The target is a DUF86 domain-containing protein from Schaalia cardiffensis.

Target sequence: MTRESVSVEELIAALNELKAQVEWIVERGHGAFVASTSEAGVLQLAASHAVIRLQAIIEDFPEGFTQNNSDLPFPLVRGMRNRMAHGYHEIDPQILWRTAERDLPDLIESLLHHLDSSQ

Starting antibody Fv, numbered sequentially along each chain: VH: DVQLVESGGGLVQPGGSRKLSCAASGFTFSNYHMHWVRQAPEMGLEWVAYIKPYDGKKYYGDTVKGRFTISRDNPKNTLFLQMTSLRSEDTAMYYCARALPFMGLNYGFIDYWGQGTSVTVSS VL: NIMLTQSPSSLAVSAGERVTMSCKSTQSLLLFLGQKSILAWYQQKPGQSPKLLIYWASTRESGVPDRFTGSGSGTDFTLTINSVQPEDLAVYYCHQNFNLSTFGGGTKLEIK

In silico complex, binder last:
């Protein structure tokens, strides 16, 4: 199976879809996200999974992209993903909210910008 | 040479409107989170608003939400603050501020401040 | 909203003395991404715009003298000036950008 099975256009589409999903989570509001409810639990799982999904999309990037864009926080994204896989029940909802509300959208936008520039 | 030059201040009546501008040069303006921060006479710093570089999403402090609008014109390297329904409490020096990017993310660390433009709201 | 409380509100010291000032947050400022506290210190000298001194709670901005030291994590932060110089006359502000953006009320440092 070749690297060319995932095009840059497909990566951009996946990033835009993920950004929209994260934005939907944030639109539910901070109160709904951090409450002691089943809805909050689902929102928190979705936000955690968005980090896992982002790492998976980054792993499909063209060879050398990570090395050529070392100013992007790829090691930090991998670290987030690894911490989530290790201790899902230990993540403070306030910290996860900041991740979904600001860090993930900002990172996705930066990745989209750099992918467009490389074409 | 990074430069941020604010303009558009002056005297305005309560209930009035005013639009501030900030001309940016010496950096790639379209890649930076930009802020407005104000300081009333003899008072501390108060964050007013920021605007994201790519999608233009906007965030406001509670004291100005609904009355002020931050905007940017990336081709012209210009940041704006549209102020409406002005009150005497809005009297301040208004600073244009650039957030230091860190690994492509914005953590709000302001590494460059303009000299400010003064707005006086007086009846 | 996250409140930052600075103390003392003002102080006066002689040149060469050690100064410590406090910034306390109503909520932890520790970010999941990078595991650092998103807190900065700014210096504002009379008649000037603010200048970044410290970011990430303890990292000095380029060109800032090493007599300035930031410390603390989570909710409790300290700025220390080990040997105050006459040019350090200023108001010092802490600032967070964990949730929106807020400044502390400031600590005014006067030199006798």
């Amino acid at each position: 199976m070749t690297r060319e099975s995932v095009s840059v256009e497909e990566l951009i589409a996946a990033l835009n879809e993920l950004k929209a999903q994260v934005e939907w989570i944030v639109e539910r509001g901070h109160g709904a996200f951090v409450a002691s409810t089943s809805e909050a639990g689902v929102l928190q799982l979705a936000a955690s999974h968005a980090v896992i999904r982002l790492q998976a999309i980054i792993e499909d990037f063209p060879e050398g992209f990570t090395q050529n864009n070392s100013d992007l926080p790829f090691p930090l994204v991998r670290g987030m993903r690894n911490r989530m896989a290790h201790g899902y029940h230990e993540i403070d909802p306030q910290i996860l909210w900041r991740t979904a509300e600001r860090d993930l959208p900002d990172l996705i936008e930066s990745l989209l910008h750099h992918l467009d520039s490389s074409q | 040479d990074v430069q941020l030059v604010e303009s558009g201040g002056g005297l305005v009546q309560p209930g009035g409107s005013r639009k501030l501008s900030c001309a940016a040069s010496g950096f790639t303006f379209s890649n930076y989170h930009m802020h407005w921060v104000r300081q009333a006479p003899e008072m501390g710093l108060e964050w007013v608003a920021y605007i994201k570089p790519y999608d233009g999403k906007k965030y406001y402090g509670d004291t100005v939400k609904g009355r002020f609008t931050i905007s940017r014109d990336n081709p012209k390297n210009t940041l704006f603050l549209q102020m409406t329904s002005l009150r005497s409490e809005d009297t301040a020096m208004y600073y244009c501020a650039r957030a230091l990017p860190f690994m492509g993310l914005n953590y709000g660390f302001i590494d460059y401040w303009g000299q400010g433009t003064s707005v006086t709201v007086s009846s | 909203n996250i409140m930052l409380t600075q103390s003392p509100s003002s102080l006066a010291v002689s040149a060469g003395e050690r100064v410590t000032m406090s910034c306390k947050s109503t909520q932890s400022l520790l970010l999941f991404l990078g595991q650092k506290s998103i807190l900065a210190w700014y210096q504002q000298k009379p008649g000037q715009s603010p200048k970044l001194l410290i970011y990430w709670a303890s990292t000095r901005e380029s060109g800032v003298p090493d007599r300035f030291t930031g410390s603390g994590s989570g909710t409790d932060f300290t700025l220390t000036i080990n040997s105050v110089q006459p040019e350090d006359l200023a108001v010092y502000y802490c600032h967070q950008n964990f949730n929106l953006s807020t400044f502390g009320g400031g600590t005014k440092l006067e030199i006798k």

All structures and outcomes here are computed rather than measured, and each effect comes from comparing predicted complexes.

The first step is heavy Y54F, and as a result predicted affinity is lost. In CDR-H2, Y54 rests against target E109, S110 and H113, whereas the phenylalanine variant cannot be placed with confidence. The hydroxyl may suit this polar stretch of helix, though no hydrogen bond is modelled to confirm it. The starting antibody remains the working design.

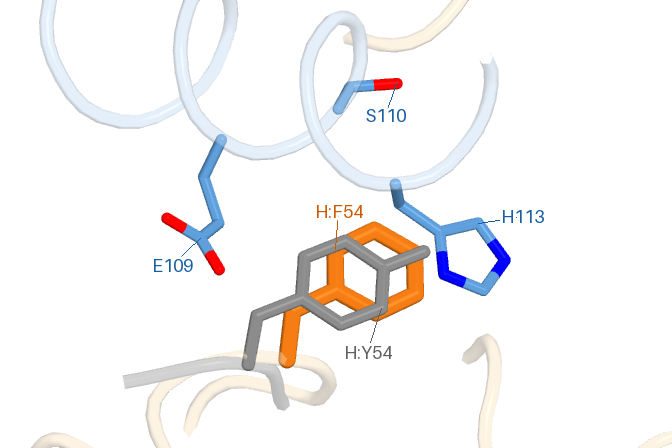
Heavy Y54F beside target E109, S110 and H113, with the old side chain in gray, the new one in orange and the target's residues in blue. Dashes in these pictures mark polar contacts in a single prediction; a bond that most other predictions lack is treated as absent in the text.

After heavy Y107F, the antibody likely binds as before. Either ring at this CDR-H3 position only grazes target R98 and D103, which suggests that the hydroxyl contributes little in this pose. Elsewhere, heavy D55 is no longer close to the like charge of target E23, without evident benefit. The working design keeps Y107.

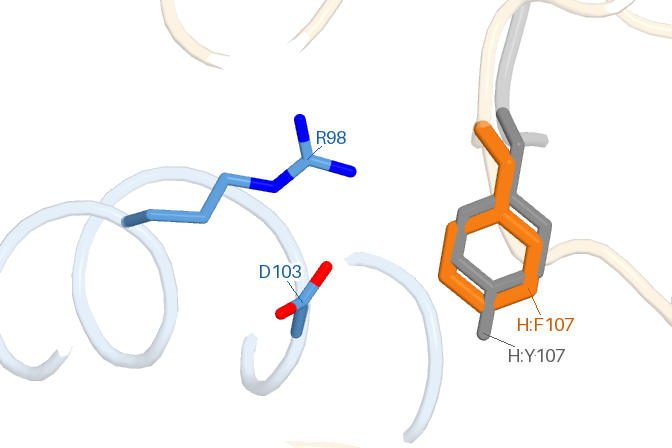
Heavy Y107F with target R98 and D103.

For heavy D55A, the computed verdict is neutral. D55, in CDR-H2, forms a salt bridge with target K19 but also lies near the negative charges of target E23 and E109. Removing its charge may give up attraction and repulsion in similar measure, although the variant has no reliable pose to check this against. D55 stays.

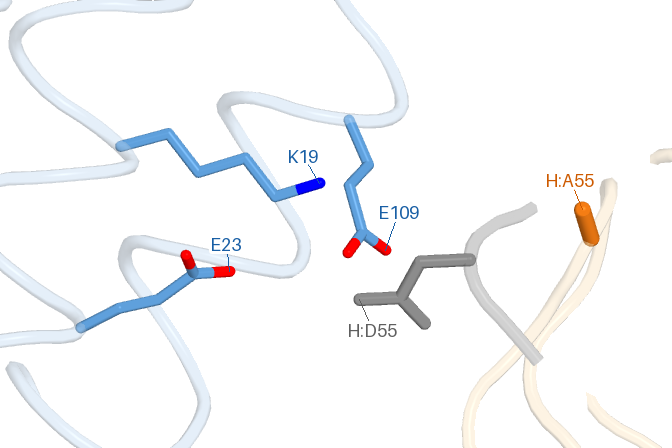
Heavy D55A with target K19, E23 and E109.

With heavy Y54D and light F32N together, predicted affinity goes down. F32, in CDR-L1, lies against target M80, R83, M84 and I95, and its backbone hydrogen bonds to R83. The variant's pose is uncertain. Asparagine seems a poor partner for that largely hydrophobic patch, and aspartate at heavy 54 could repel target E109, but the pair does not separate these effects. Neither is kept.

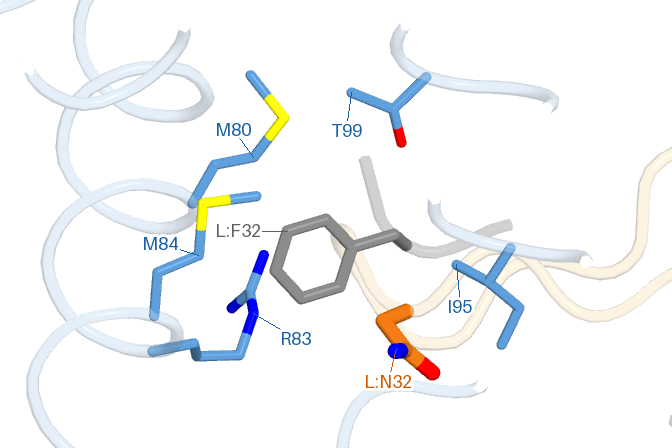
Light F32N, laid onto the earlier design's pose, with target M80, R83, M84, I95 and T99.

Heavy Y54L against the working design probably leaves the predicted advantage with the working design. Leucine is hydrophobic but has neither the flat ring nor the hydroxyl that tyrosine presents to target E109, S110 and H113, and no dependable pose emerges. Hydrophobicity alone seems insufficient here, so Y54 is retained.

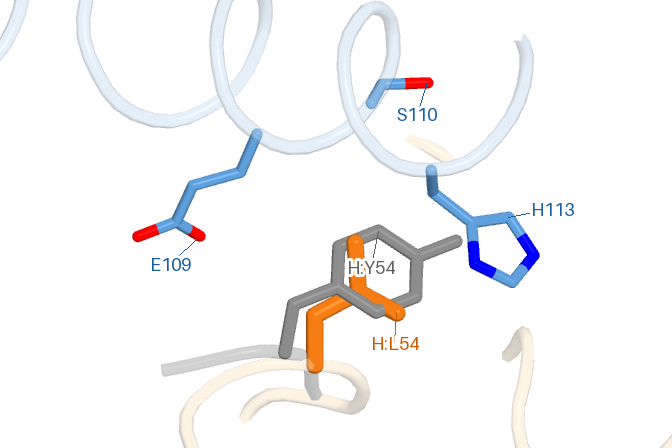
Heavy Y54L with target E109, S110 and H113.

As a result of light F32L and light N99S, a large gain in affinity is predicted. L32 still meets target M80, R83 and M84, though the I95 contact and the backbone bond to R83 disappear. In CDR-L3, N99 only brushes target R102, while S99 makes a backbone hydrogen bond to it. Leucine may fit the methionines more easily, and serine may let its loop settle closer, but neither can be credited alone. Both enter the working design.

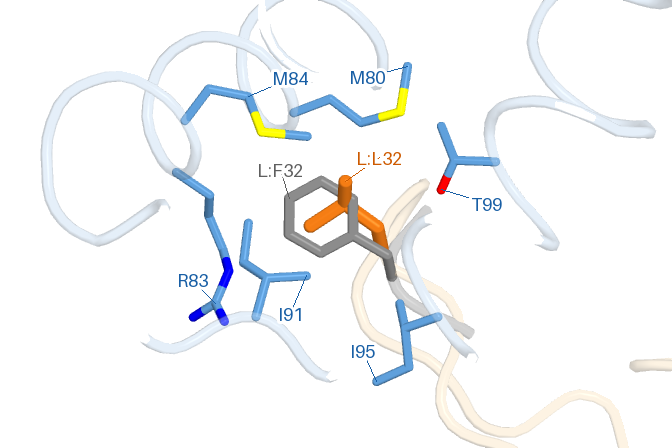
Light F32L with target M80, R83, M84, I91, I95 and T99.

After light L33P, the antibody likely binds far more loosely. L33, in CDR-L1, sits against target L76, M80 and D103, and the proline variant finds no convincing pose. Proline shortens the side chain's reach, removes a backbone NH and restricts the loop's shape, any of which could unseat it. L33 stays.

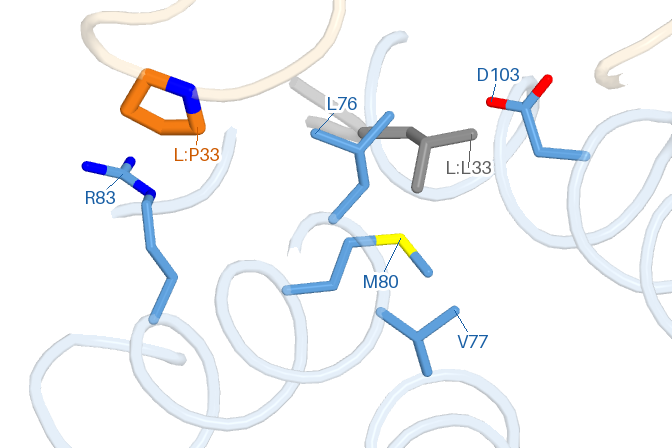
Light L33P, laid onto the earlier design's pose, with target L76, V77, M80, R83 and D103.

For light L32I, the computed verdict is a large loss. Isoleucine keeps target M80 and R83 but trades M84 for I91 and I95. Light L33 also loses target D103, and heavy N106 loses its backbone hydrogen bond to target D106. Because isoleucine branches next to the backbone, it may shift the loop and with it the wider interface. The working design keeps leucine.

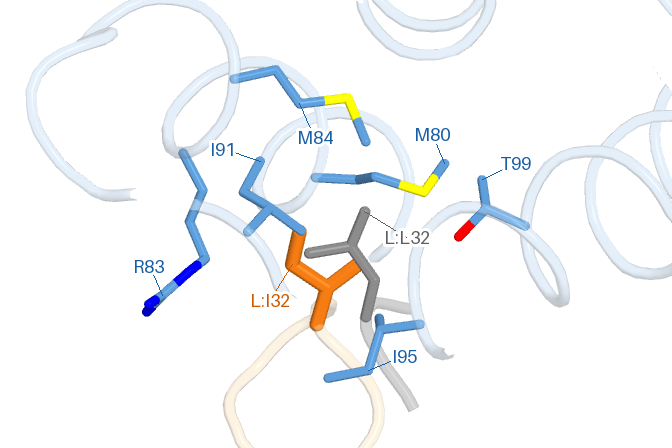
Light L32I with target M80, R83, M84, I91, I95 and T99.

With heavy N106D and light L32E, predicted affinity drops steeply. N106, in CDR-H3, makes backbone hydrogen bonds to target R98 and D106, and L32 covers target M80, R83 and M84. The variant cannot be positioned reliably. One new negative charge could clash with target D106 and the other could be costly to bury among methionines, but their shares are unknown. Both are discarded.

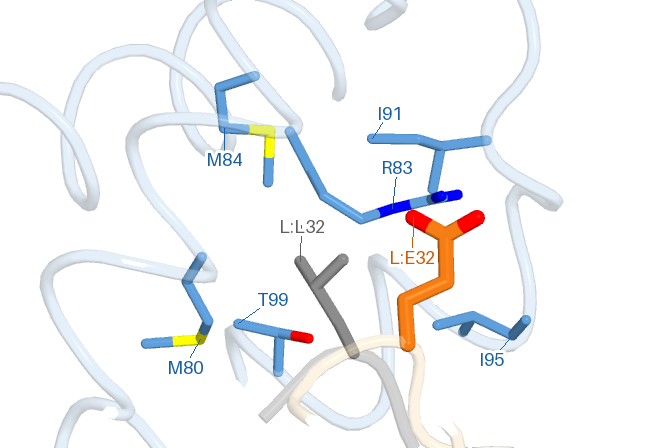
Light L32E, laid onto the earlier design's pose, with target M80, R83, M84, I91, I95 and T99.

Light L31W against the working design gives the predicted advantage to the variant. In CDR-L1, L31 leans on target R98, whereas W31 reaches target L76 and hydrogen bonds to target D103. Tryptophan's broad ring and NH donor plausibly suit a site with both hydrophobic and acidic neighbors. Light L32, L33 and I38 also gain contacts with target I95, G79 and R98 respectively, while heavy L105 loses target D106 and light L33 loses target D103. W31 is carried forward.

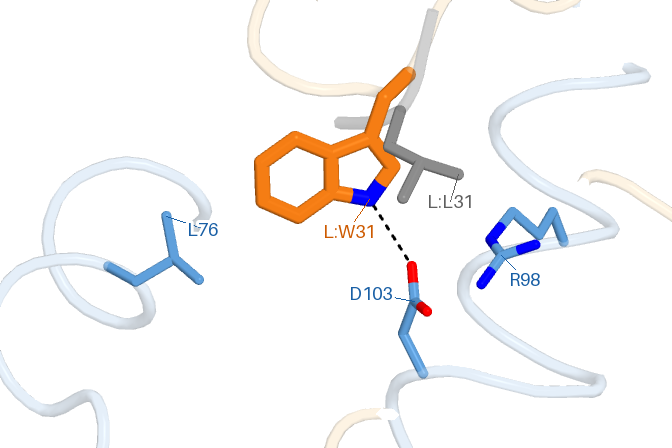
Light L31W with target L76, R98 and D103.

As a result of heavy Y54T and heavy M103N, much predicted affinity is lost. T54 hardly reaches target E109, leaving S110 and H113 without the tyrosine's cover. In CDR-H3, M103 contacts target D71, L72 and H114 and makes a backbone hydrogen bond to S110. N103 instead bonds to the backbone of target D71 and lies against D71, L72 and P73. Heavy D55 also loses its packing against target E109. The new bond apparently cannot repay these losses, though neither substitution is isolated. The working design is unchanged.

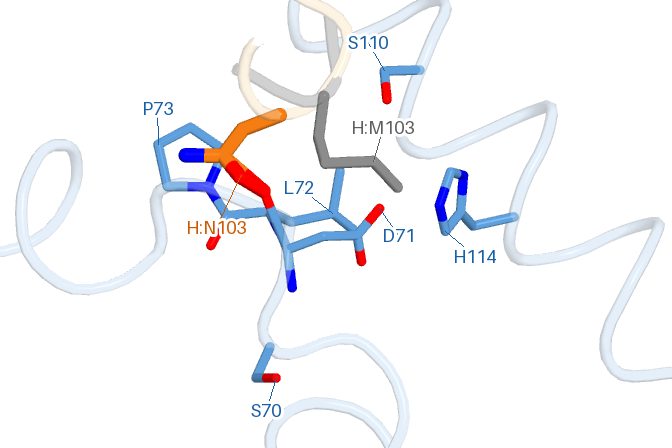
Heavy M103N with target S70, D71, L72, P73, S110 and H114.

After light L32N, the antibody likely binds much more weakly. L32 by now nestles among target M80, R83, M84, I91 and I95, and the asparagine variant has no trustworthy pose. The two side chains are similar in size and branching, so the likely cause is a polar amide in a mostly hydrophobic pocket. L32 stays.

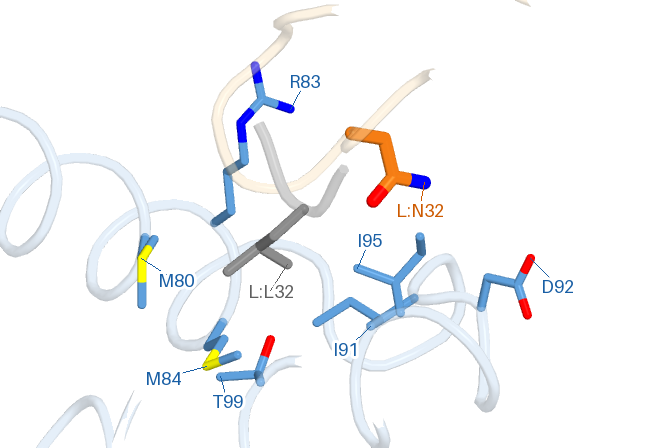
Light L32N with target M80, R83, M84, I91, D92, I95 and T99.

For heavy D55S, the computed verdict is a gain. D55 no longer bridges to target K19 in the working design, yet still presses against the like charge of target E109. Serine keeps that contact and replaces the repulsion with a hydrogen bond. Alanine may have been neutral because it offers no donor and was tried while the salt bridge was present. Although light S99 loses its backbone bond to target R102, S55 joins the working design.

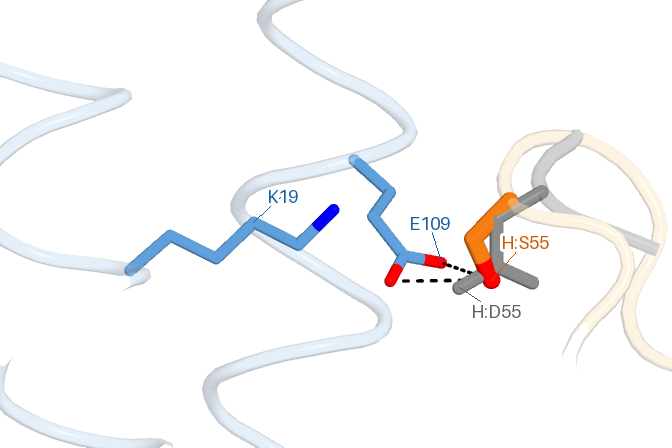
Heavy D55S with target K19 and E109.

With light L33P and light Q35G, predicted affinity goes down. L33 spans target L76, G79 and M80, but P33 retains only M80. Position 35, also in CDR-L1, makes no lasting target contact as either glutamine or glycine. Light W31 gains packing against target D103, while light L32 loses target I91. The reduced cover at position 33 is a plausible cause, and the pair is not adopted.

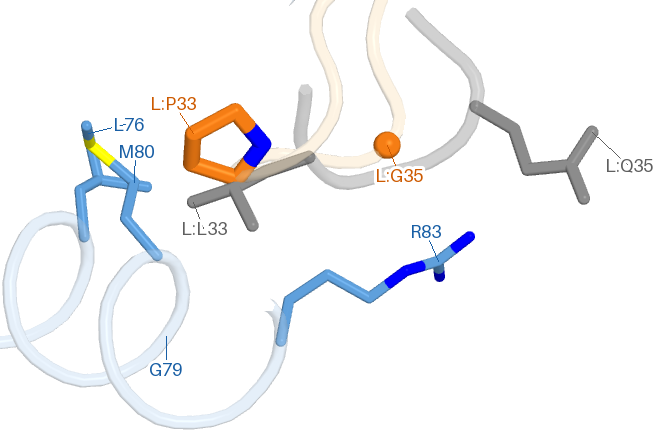
Light L33P and light Q35G with target L76, G79, M80 and R83.

Light L33P alone against the working design leaves the working design far ahead in predicted binding. Proline again holds only target M80, giving up L76 and G79, and light L32 loses target M84. The milder loss alongside Q35G hints that a flexible glycine helps the loop accommodate proline, although position 35 has no steady contact to explain it. L33 is retained.

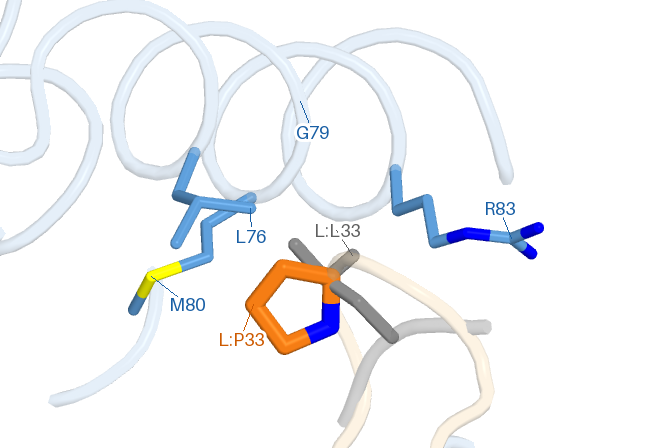
Light L33P with target L76, G79, M80 and R83.

The best design overall carries heavy D55S and light L31W, F32L and N99S. It has a confidently modelled interface and is predicted to bind far better than the start.

Final sequence: VH: DVQLVESGGGLVQPGGSRKLSCAASGFTFSNYHMHWVRQAPEMGLEWVAYIKPYSGKKYYGDTVKGRFTISRDNPKNTLFLQMTSLRSEDTAMYYCARALPFMGLNYGFIDYWGQGTSVTVSS VL: NIMLTQSPSSLAVSAGERVTMSCKSTQSLLWLLGQKSILAWYQQKPGQSPKLLIYWASTRESGVPDRFTGSGSGTDFTLTINSVQPEDLAVYYCHQNFSLSTFGGGTKLEIK

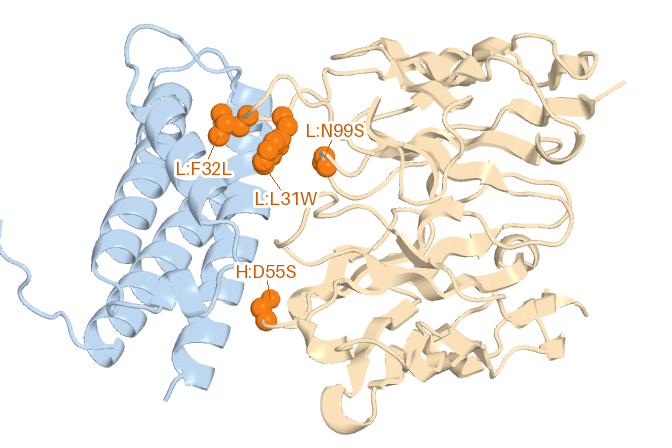
The whole final complex, with the target in pale blue, the antibody in pale orange and the side chains that differ from the start as orange spheres.

Against this target, the predictions favor a CDR-L1 that covers the hydrophobic helical surface. They prefer leucine at light 32 for target M80, M84, I91 and I95, leucine at light 33 for target L76, G79 and M80, and tryptophan at light 31 to touch target L76 while donating a hydrogen bond to D103. In CDR-L3, light N97 and F98 hold the target's arginines, both bonding to R98 and N97 also to R102.

On the heavy chain, the predictions favor tyrosine at 54 over target E109, S110 and H113, and a small, uncharged hydrogen bond donor at 55. The modelled interface also uses heavy K52, never varied here, for salt bridges to target D106 and E109, and the hydrophobic heavy F102 and M103 around target L72 and P73. Heavy Y107 ends up bonded to target D103, so its earlier tolerance of phenylalanine may no longer hold. The predictions argue against polar side chains or isoleucine at light 32, proline at light 33, any of the tested replacements for heavy Y54, and a negative charge beside target E109 with no positive partner to offset it.